# Binding a strand edge and a helix on an Lrp/AsnC regulator

An exposed β-strand offers backbone hydrogen bonds that almost any well-placed strand can satisfy, so a binder must also find side chains that suit the surface around it. Here that surface belongs to an Lrp/AsnC family transcriptional regulator from an uncultured Jannaschia species, and the binder is a 93-residue miniprotein. All structures and binding outcomes below come from computation, and none from experiment.

Target sequence, possibly one domain of the protein: MLDDLDRRLLRLWQAEPEMGPADLAALLDLPAARVTRRIEKLREAGIVRGVRGVIDWAALGYSVEVSLRFQLEKSVPGAFDAFLAAARDVPEVTEIQTFLGRVDVRLVAIARDLAHWQSLYRDRILTLPHIAEIEALMHVATVKTDQSLPI

Starting binder: SLEDLIEALSVDTDEYRITVRYFETSDGRRFLFIRMQQKGDDDDDDDDDGKFMQTVVINLSPDMTDEEIIELAKEVIELLKEMFELWLAFLSR

Co-folded model of the target and the binder:
Amino acid sequence: MLDDLDRRLLRLWQAEPEMGPADLAALLDLPAARVTRRIEKLREAGIVRGVRGVIDWAALGYSVEVSLRFQLEKSVPGAFDAFLAAARDVPEVTEIQTFLGRVDVRLVAIARDLAHWQSLYRDRILTLPHIAEIEALMHVATVKTDQSLPI
Amino acid sequence: SLEDLIEALSVDTDEYRITVRYFETSDGRRFLFIRMQQKGDDDDDDDDDGKFMQTVVINLSPDMTDEEIIELAKEVIELLKEMFELWLAFLSR
């Protein structure tokens, strides 16, 4: 079972994965040793399964990475299962995460560029079943300028 | 300043707010932050309306000029407006 400290720590660390325990502790107003011990405990319990290498999708031609958070229509029976089944069929969705309590699903999707993302949004994301609310955080990498390009 | 020019692109209407910011990290990376947030129908309370929010964070190439950054911000603002219209169309049918 995750307690309130664990949830606060994981939420903050997931948002800023390059933070060390000292930075996390300062933001949480806790001693660094306590945060370090809690991280070790979470790893030993299997709750933190490792530091996953971040794939550089831009190097593979995907300059846009989108983190999507959904709230679903809670009154519809089977809404959660229908949404997840549909989301698994979207090739550009690389991660699916679910949360306890209120129904709240997080997806990660990739796109080549913003135009591609707009098409995916229209054709594949908004068509997912039972969406009540949507929140998107898009990370966009710009392509390095080639000084030899004709203009 | 570029920061001032970028922040001036921010938009506040009855239906949504777009916040535009530019910032640099201590290690020299440059970013655009653009956030569109749908407004609720009661301006005093936190209610169930305003169910659309979209944030774009752009890691800017080191060789982009101020003018290119401003142009990119304007393009993203228009994209967010288009995606908001798609959301509204979704809600209506």
């Amino acid at each position: 079972m995750l307690d309130d400290l664990d949830r606060r720590l994981l939420r903050l660390w997931q948002a800023e994965p390059e933070m060390g325990p000292a930075d996390l502790a300062a933001l949480l107003d806790l001693p660094a040793a306590r945060v370090t011990r809690r991280i070790e405990k979470l790893r030993e319990a299997g709750i933190v399964r490792g530091v996953r290498g971040v794939i550089d999708w831009a190097a593979l031609g995907y300059s846009v990475e989108v983190s999507l958070r959904f709230q679903l229509e809670k009154s519809v029976p089977g809404a959660f299962d229908a949404f997840l089944a549909a989301a698994r069929d979207v090739p550009e969705v690389t991660e699916i995460q679910t949360f306890l309590g209120r129904v709240d699903v997080r997806l990660v999707a990739i796109a080549r560029d913003l135009a591609h993302w707009q098409s995916l949004y229209r054709d594949r994301i908004l068509t997912l079943p039972h969406i009540a609310e949507i929140e998107a955080l898009m990370h966009v990498a710009t392509v390095k300028t080639d000084q030899s390009l004709p203009i | 300043s570029l920061e001032d020019l970028i922040e001036a692109l921010s938009v506040d209407t009855d239906e949504y707010r777009i916040t535009v910011r530019y910032f640099e990290t201590s290690d020299g990376r440059r970013f655009l932050f653009i956030r569109m947030q749908q407004k609720g129908d009661d301006d005093d309370d936190d209610d169930d309306d305003g169910k659309f929010m979209q944030t774009v964070v752009i890691n800017l190439s080191p060789d982009m000029t101020d003018e290119e950054i401003i142009e990119l911000a304007k393009e993203v603002i228009e994209l967010l407006k288009e995606m908001f219209e798609l959301w509204l169309a979704f809600l209506s049918r």

In the starting model, binder strand 3 pairs with the target's backbone from I134 to T142, while binder helix 2 lies against the target helix bearing L114, W117, Q118, Y121, R122 and L126. Each variant is compared with the parent sequence, meaning the best design so far. Swaps always name binder residues.

## The paired strand and nearby loops

What Q54K produces, where the target is concerned, is far weaker predicted binding. The binder's Q54 sits in strand 3 against target M138. With lysine there, no reliable bound arrangement emerges, so its contacts cannot be described. A plausible inference is that a charge is costly to bury beside this nonpolar side chain. The parent keeps glutamine.

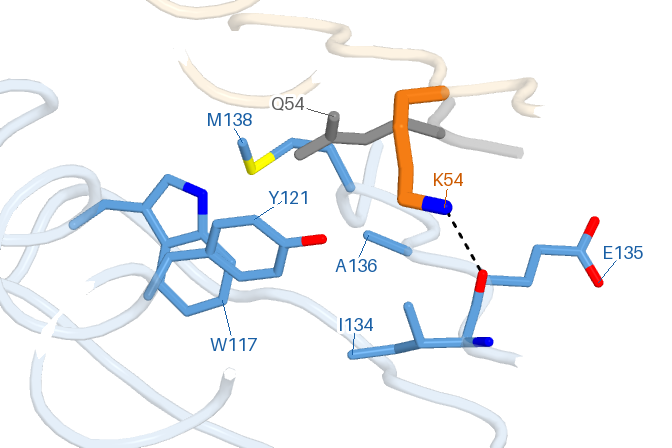
Q54K beside target W117, Y121, I134, E135, A136 and M138, with the old side chain gray, the new one orange and target residues blue, as in all the close-ups. The close-ups each come from a single predicted structure, whose polar contacts are dashed; a bond that most other predictions lack is treated as absent in the text.

The M53L variant is predicted to bind the target about as well as the parent. Both methionine and leucine make backbone hydrogen bonds to target I134 and A136 and rest against E135. This strand position seems to work mainly through its backbone, and methionine stays.

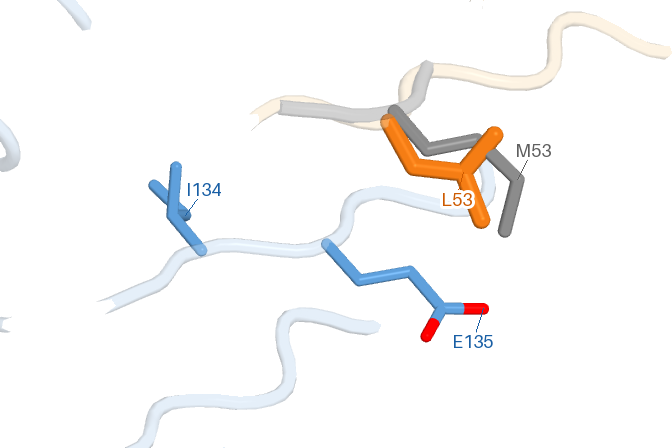
M53L with target I134 and E135.

Once D63Y is in the sequence, affinity is expected to be essentially unchanged. The binder's D63, in the loop after strand 3, has no lasting contact with the target, and tyrosine only grazes target T145. The ring apparently finds little to bury itself against, and the swap is dropped.

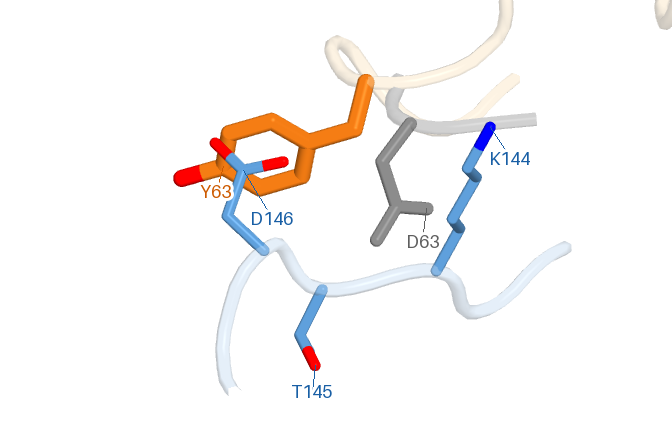
D63Y with target K144, T145 and D146.

For predicted binding, D63S is inconsequential. The small serine just brushes target K144. Since acidic, aromatic and small polar residues fare alike, this position probably lies outside the working interface. Aspartate remains.

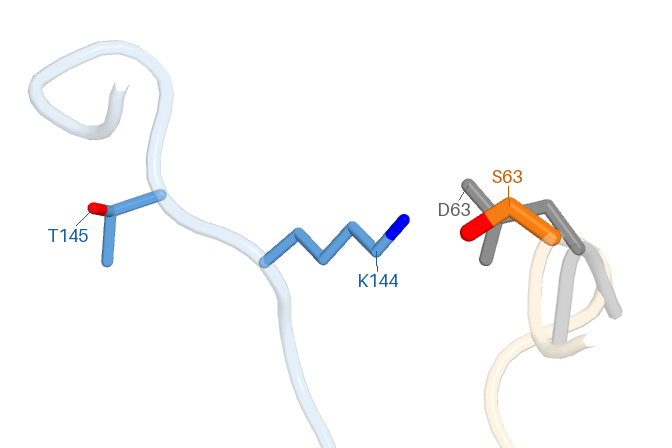
D63S with target K144 and T145.

With K51P, the modelled binder grips the target about the same. In the loop leading into strand 3, proline preserves lysine's packing on target E133 and its backbone hydrogen bond to I134. Proline has no amide hydrogen, so its carbonyl presumably supplies that bond. Binder S61 also gains contact with target K144, without evident benefit, and the starting sequence remains the parent.

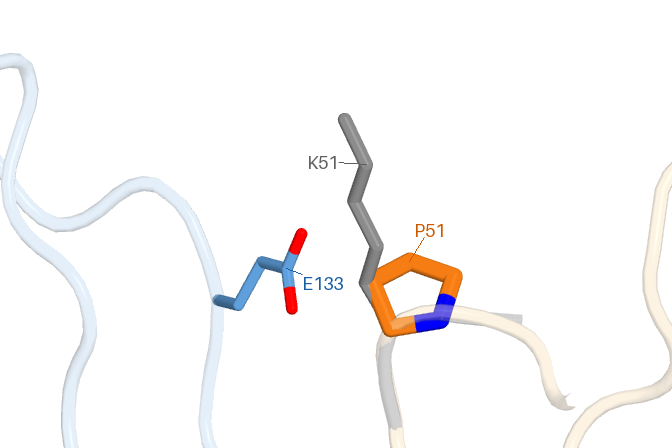
K51P with target E133, the old binder laid onto the new pose.

## The far end of helix 2

What F90Y produces is far tighter predicted binding. The binder's F90 packs against target L126 and I131. Tyrosine retains that packing and adds hydrogen bonds to the backbone of L128, H130 and I131, in a target loop, while binder W87 gains contact with A132.

The two side chains differ only by a hydroxyl, which can both donate and accept hydrogen bonds. The likely explanation is that the ring holds this group just where the loop leaves backbone groups available. F90Y joins the parent sequence.

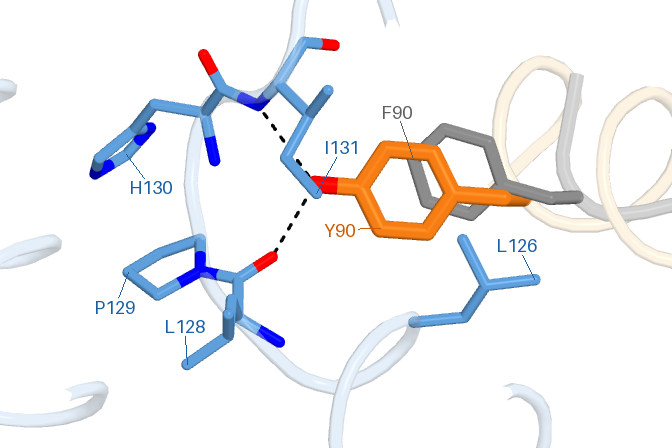
F90Y with target L126, L128, P129, H130 and I131.

The Y90V variant is predicted to bind far worse than this new parent. Valine still touches target L126, but loses the packing on I131 and all the hydrogen bonds to the loop. Binder W87 also parts from A132. Nonpolar character alone seems insufficient: valine lacks both the reach and the hydroxyl, and its β-branching is less suited to a helix. Tyrosine stays.

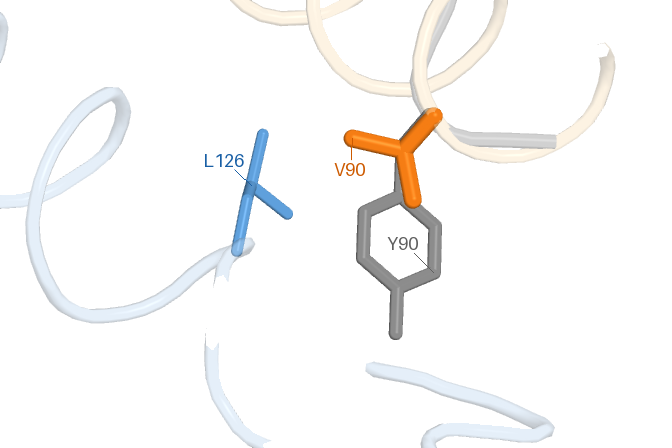
Y90V with target L126, the old binder laid onto the new pose.

Once L86W is in the sequence, computed affinity is about the same. One helical turn before Y90, the binder's L86 lies against target Y121 and R122. Tryptophan covers these and extends to Q118. Extra contact with a polar side chain may simply be worth little here, and leucine is retained.

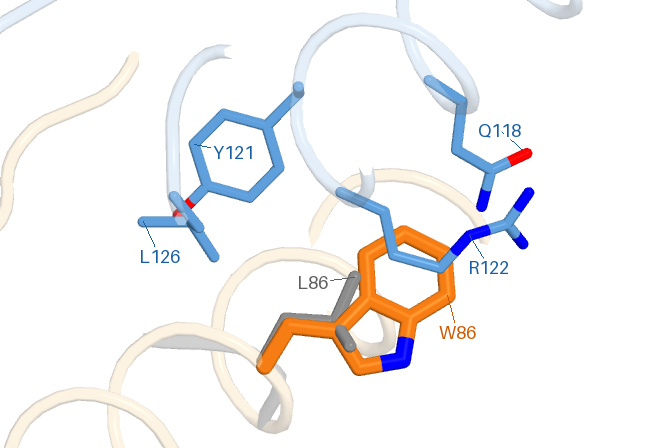
L86W with target Q118, Y121, R122 and L126.

## Along the strand and helix faces

For predicted binding, F52W is beneficial. At the start of strand 3, the binder's F52 packs against target I134. Tryptophan keeps this contact and adds a hydrogen bond to Y121, presumably through its indole NH, a donor that phenylalanine lacks. It thereby touches both the target's strand and its helix.

That link probably outweighs the losses elsewhere, where binder M83 leaves target W117 and binder W87 leaves E133. The parent now carries F52W + F90Y.

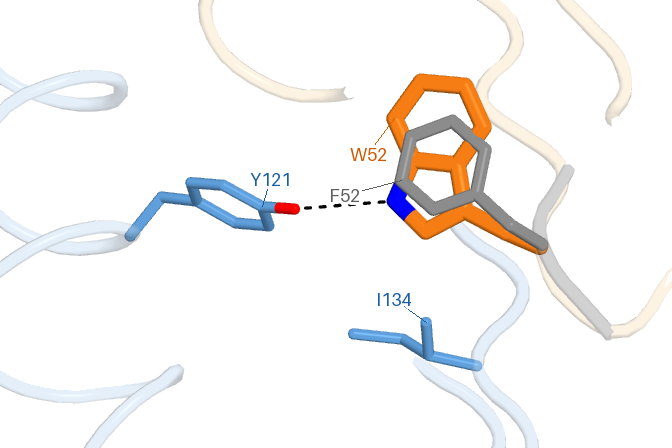
F52W with target Y121 and I134.

With L79F, the predicted grip is about the same. The binder's L79, in helix 2, rests on target L114 and Q118, and phenylalanine reaches M138 as well. A backbone hydrogen bond from binder S61 to target T142 also appears. The added contacts do not explain the flat outcome, although leucine may already cover this patch adequately. The swap is not kept.

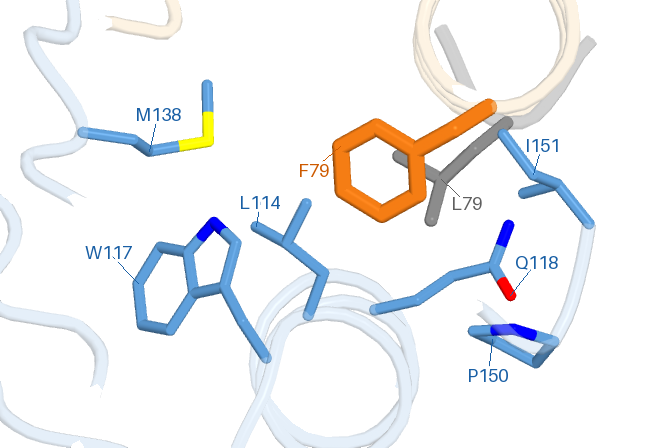
L79F with target L114, W117, Q118, M138, P150 and I151.

What V57L produces is essentially unaltered binding in the model. Leucine maintains this strand residue's backbone hydrogen bonds to target M138 and V140 and adds packing against H139. As at position 53, the backbone seems to matter more than the choice between nonpolar side chains. Valine stays.

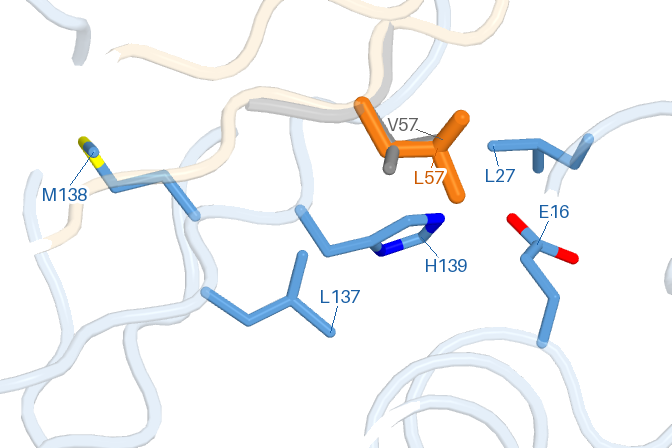
V57L with target E16, L27, L137, M138 and H139, the old binder laid onto the new pose.

The L86Y variant is expected to bind about as well as the parent. Tyrosine lies on target Y121 and R122, as leucine does, and its hydroxyl gains no hydrogen bond to the target. A salt bridge appears elsewhere, between binder R29 and target E16, with no clear effect. Neither aromatic residue tried at position 86 improves on leucine, which remains.

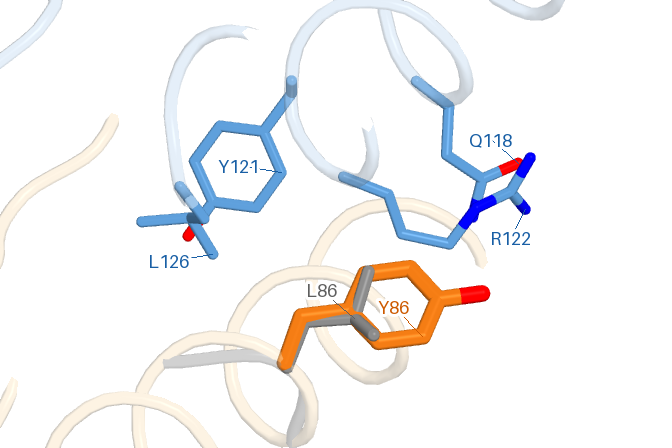
L86Y with target Q118, Y121, R122 and L126, the old binder laid onto the new pose.

## Around the rim and within strand 3

Once K51E is in the sequence, predicted affinity is much as before. In the current parent, binder K51 forms a salt bridge with target E133. Glutamate gives this up but keeps the packing on E133 and the backbone bond to I134. Tolerance of a charge reversal suggests that the salt bridge is worth little, perhaps because water screens it. Lysine is retained.

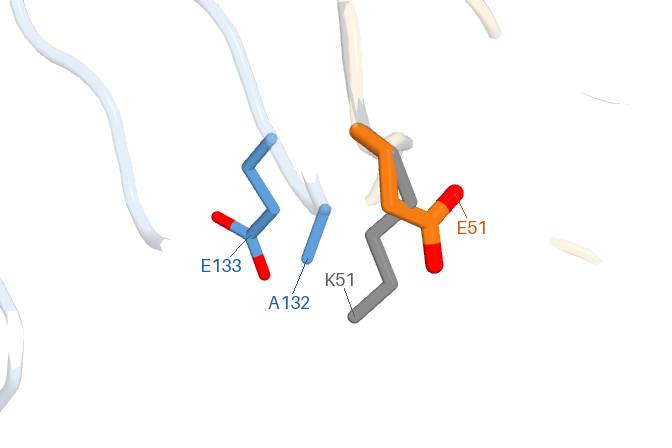
K51E with target A132 and E133.

For binding to the target, E75V is predicted to be inconsequential. The binder's E75, in helix 2, only skims target L149 and P150 near the end of the chain, and valine makes no persistent contact at all. There seems to be little to lose here, and the parent is unchanged.

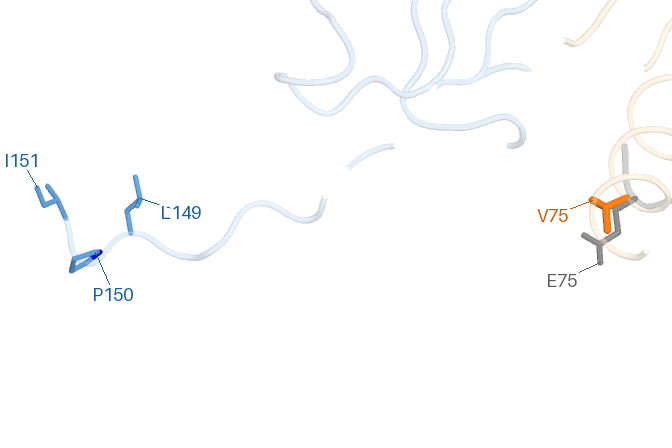
E75V with target L149, P150 and I151.

With Q54W, the binder is predicted to grip the target better. Glutamine packs only against target M138, whereas tryptophan also meets L68, W117, Y121, I134 and A136. Binder M83 regains its contact with target W117, and the backbone bond between binder S61 and target T142 appears again.

The indole seems to fill a largely hydrophobic pocket between the target's sheet and helix. Such a pocket would fit all the residues tried here: neutral glutamine is tolerated but leaves space, charged lysine is a poor match, and tryptophan buries a broad nonpolar face. Q54W is carried forward.

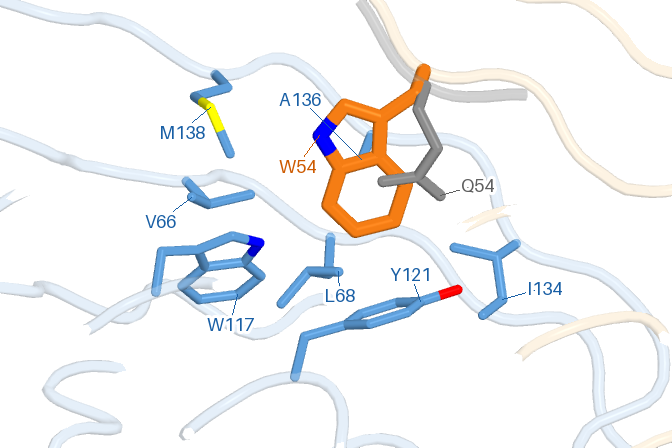
Q54W with target V66, L68, W117, Y121, I134, A136 and M138.

What K51R produces is about the same predicted binding. Arginine keeps the packing on target E133 and the backbone bond to I134, but does not form the salt bridge despite its positive charge. Proline, glutamate and arginine all perform like lysine, suggesting that side-chain identity matters little here. Lysine stays.

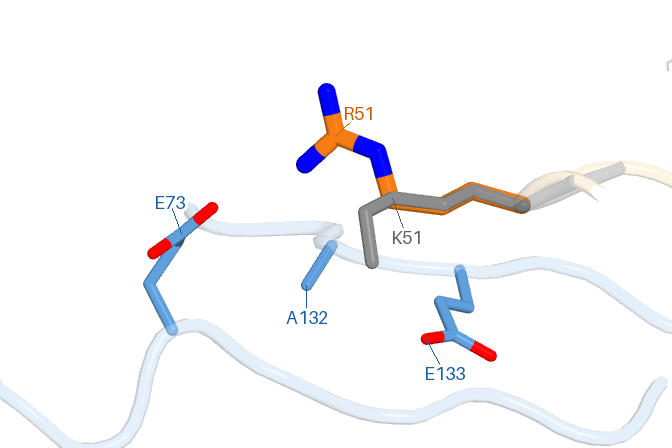
K51R with target E73, A132 and E133, the old binder laid onto the new pose.

## What this target wants from a binder

The best design is F52W + Q54W + F90Y. It has a confidently modelled interface and is predicted to bind far better than the starting sequence.

Final binder: SLEDLIEALSVDTDEYRITVRYFETSDGRRFLFIRMQQKGDDDDDDDDDGKWMWTVVINLSPDMTDEEIIELAKEVIELLKEMFELWLAYLSR

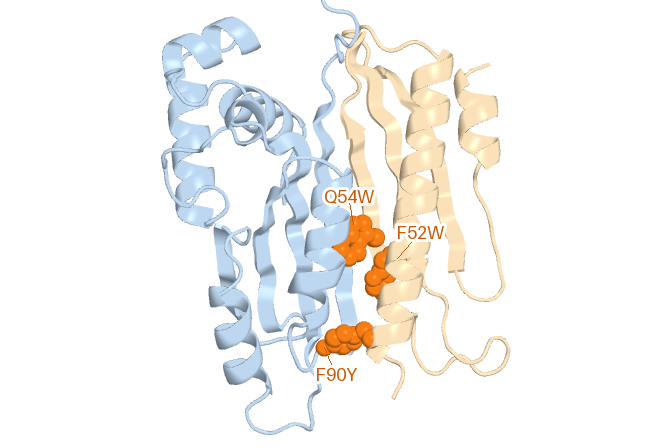
The whole final complex, with the target pale blue, the binder pale orange and the side chains that differ from the start as orange spheres.

The predictions favor a binder that pairs with the target's strand from I134 to T142, through the backbone of binder positions 51, 53, 55, 57 and 59, and anchors that pairing with aromatic side chains. Tryptophan suits position 54, in the pocket lined by target L68, W117, Y121, I134, A136 and M138. Tryptophan also suits position 52, where it packs on I134 and hydrogen-bonds to Y121. Position 90 calls for tyrosine, with its ring against target L126 and I131 and its hydroxyl reaching the loop backbone.

Binder L79, M83, L86 and W87 supply the supporting nonpolar face, with E82 hydrogen-bonding to target Q118. Leucine suffices at positions 79 and 86, and the swaps tried at 51, 53, 57, 63 and 75 make little predicted difference. The models argue against lysine at position 54 and a short side chain such as valine at position 90. They favor added bulk where it fills a pocket or delivers a hydrogen bond, rather than where it merely touches more surface.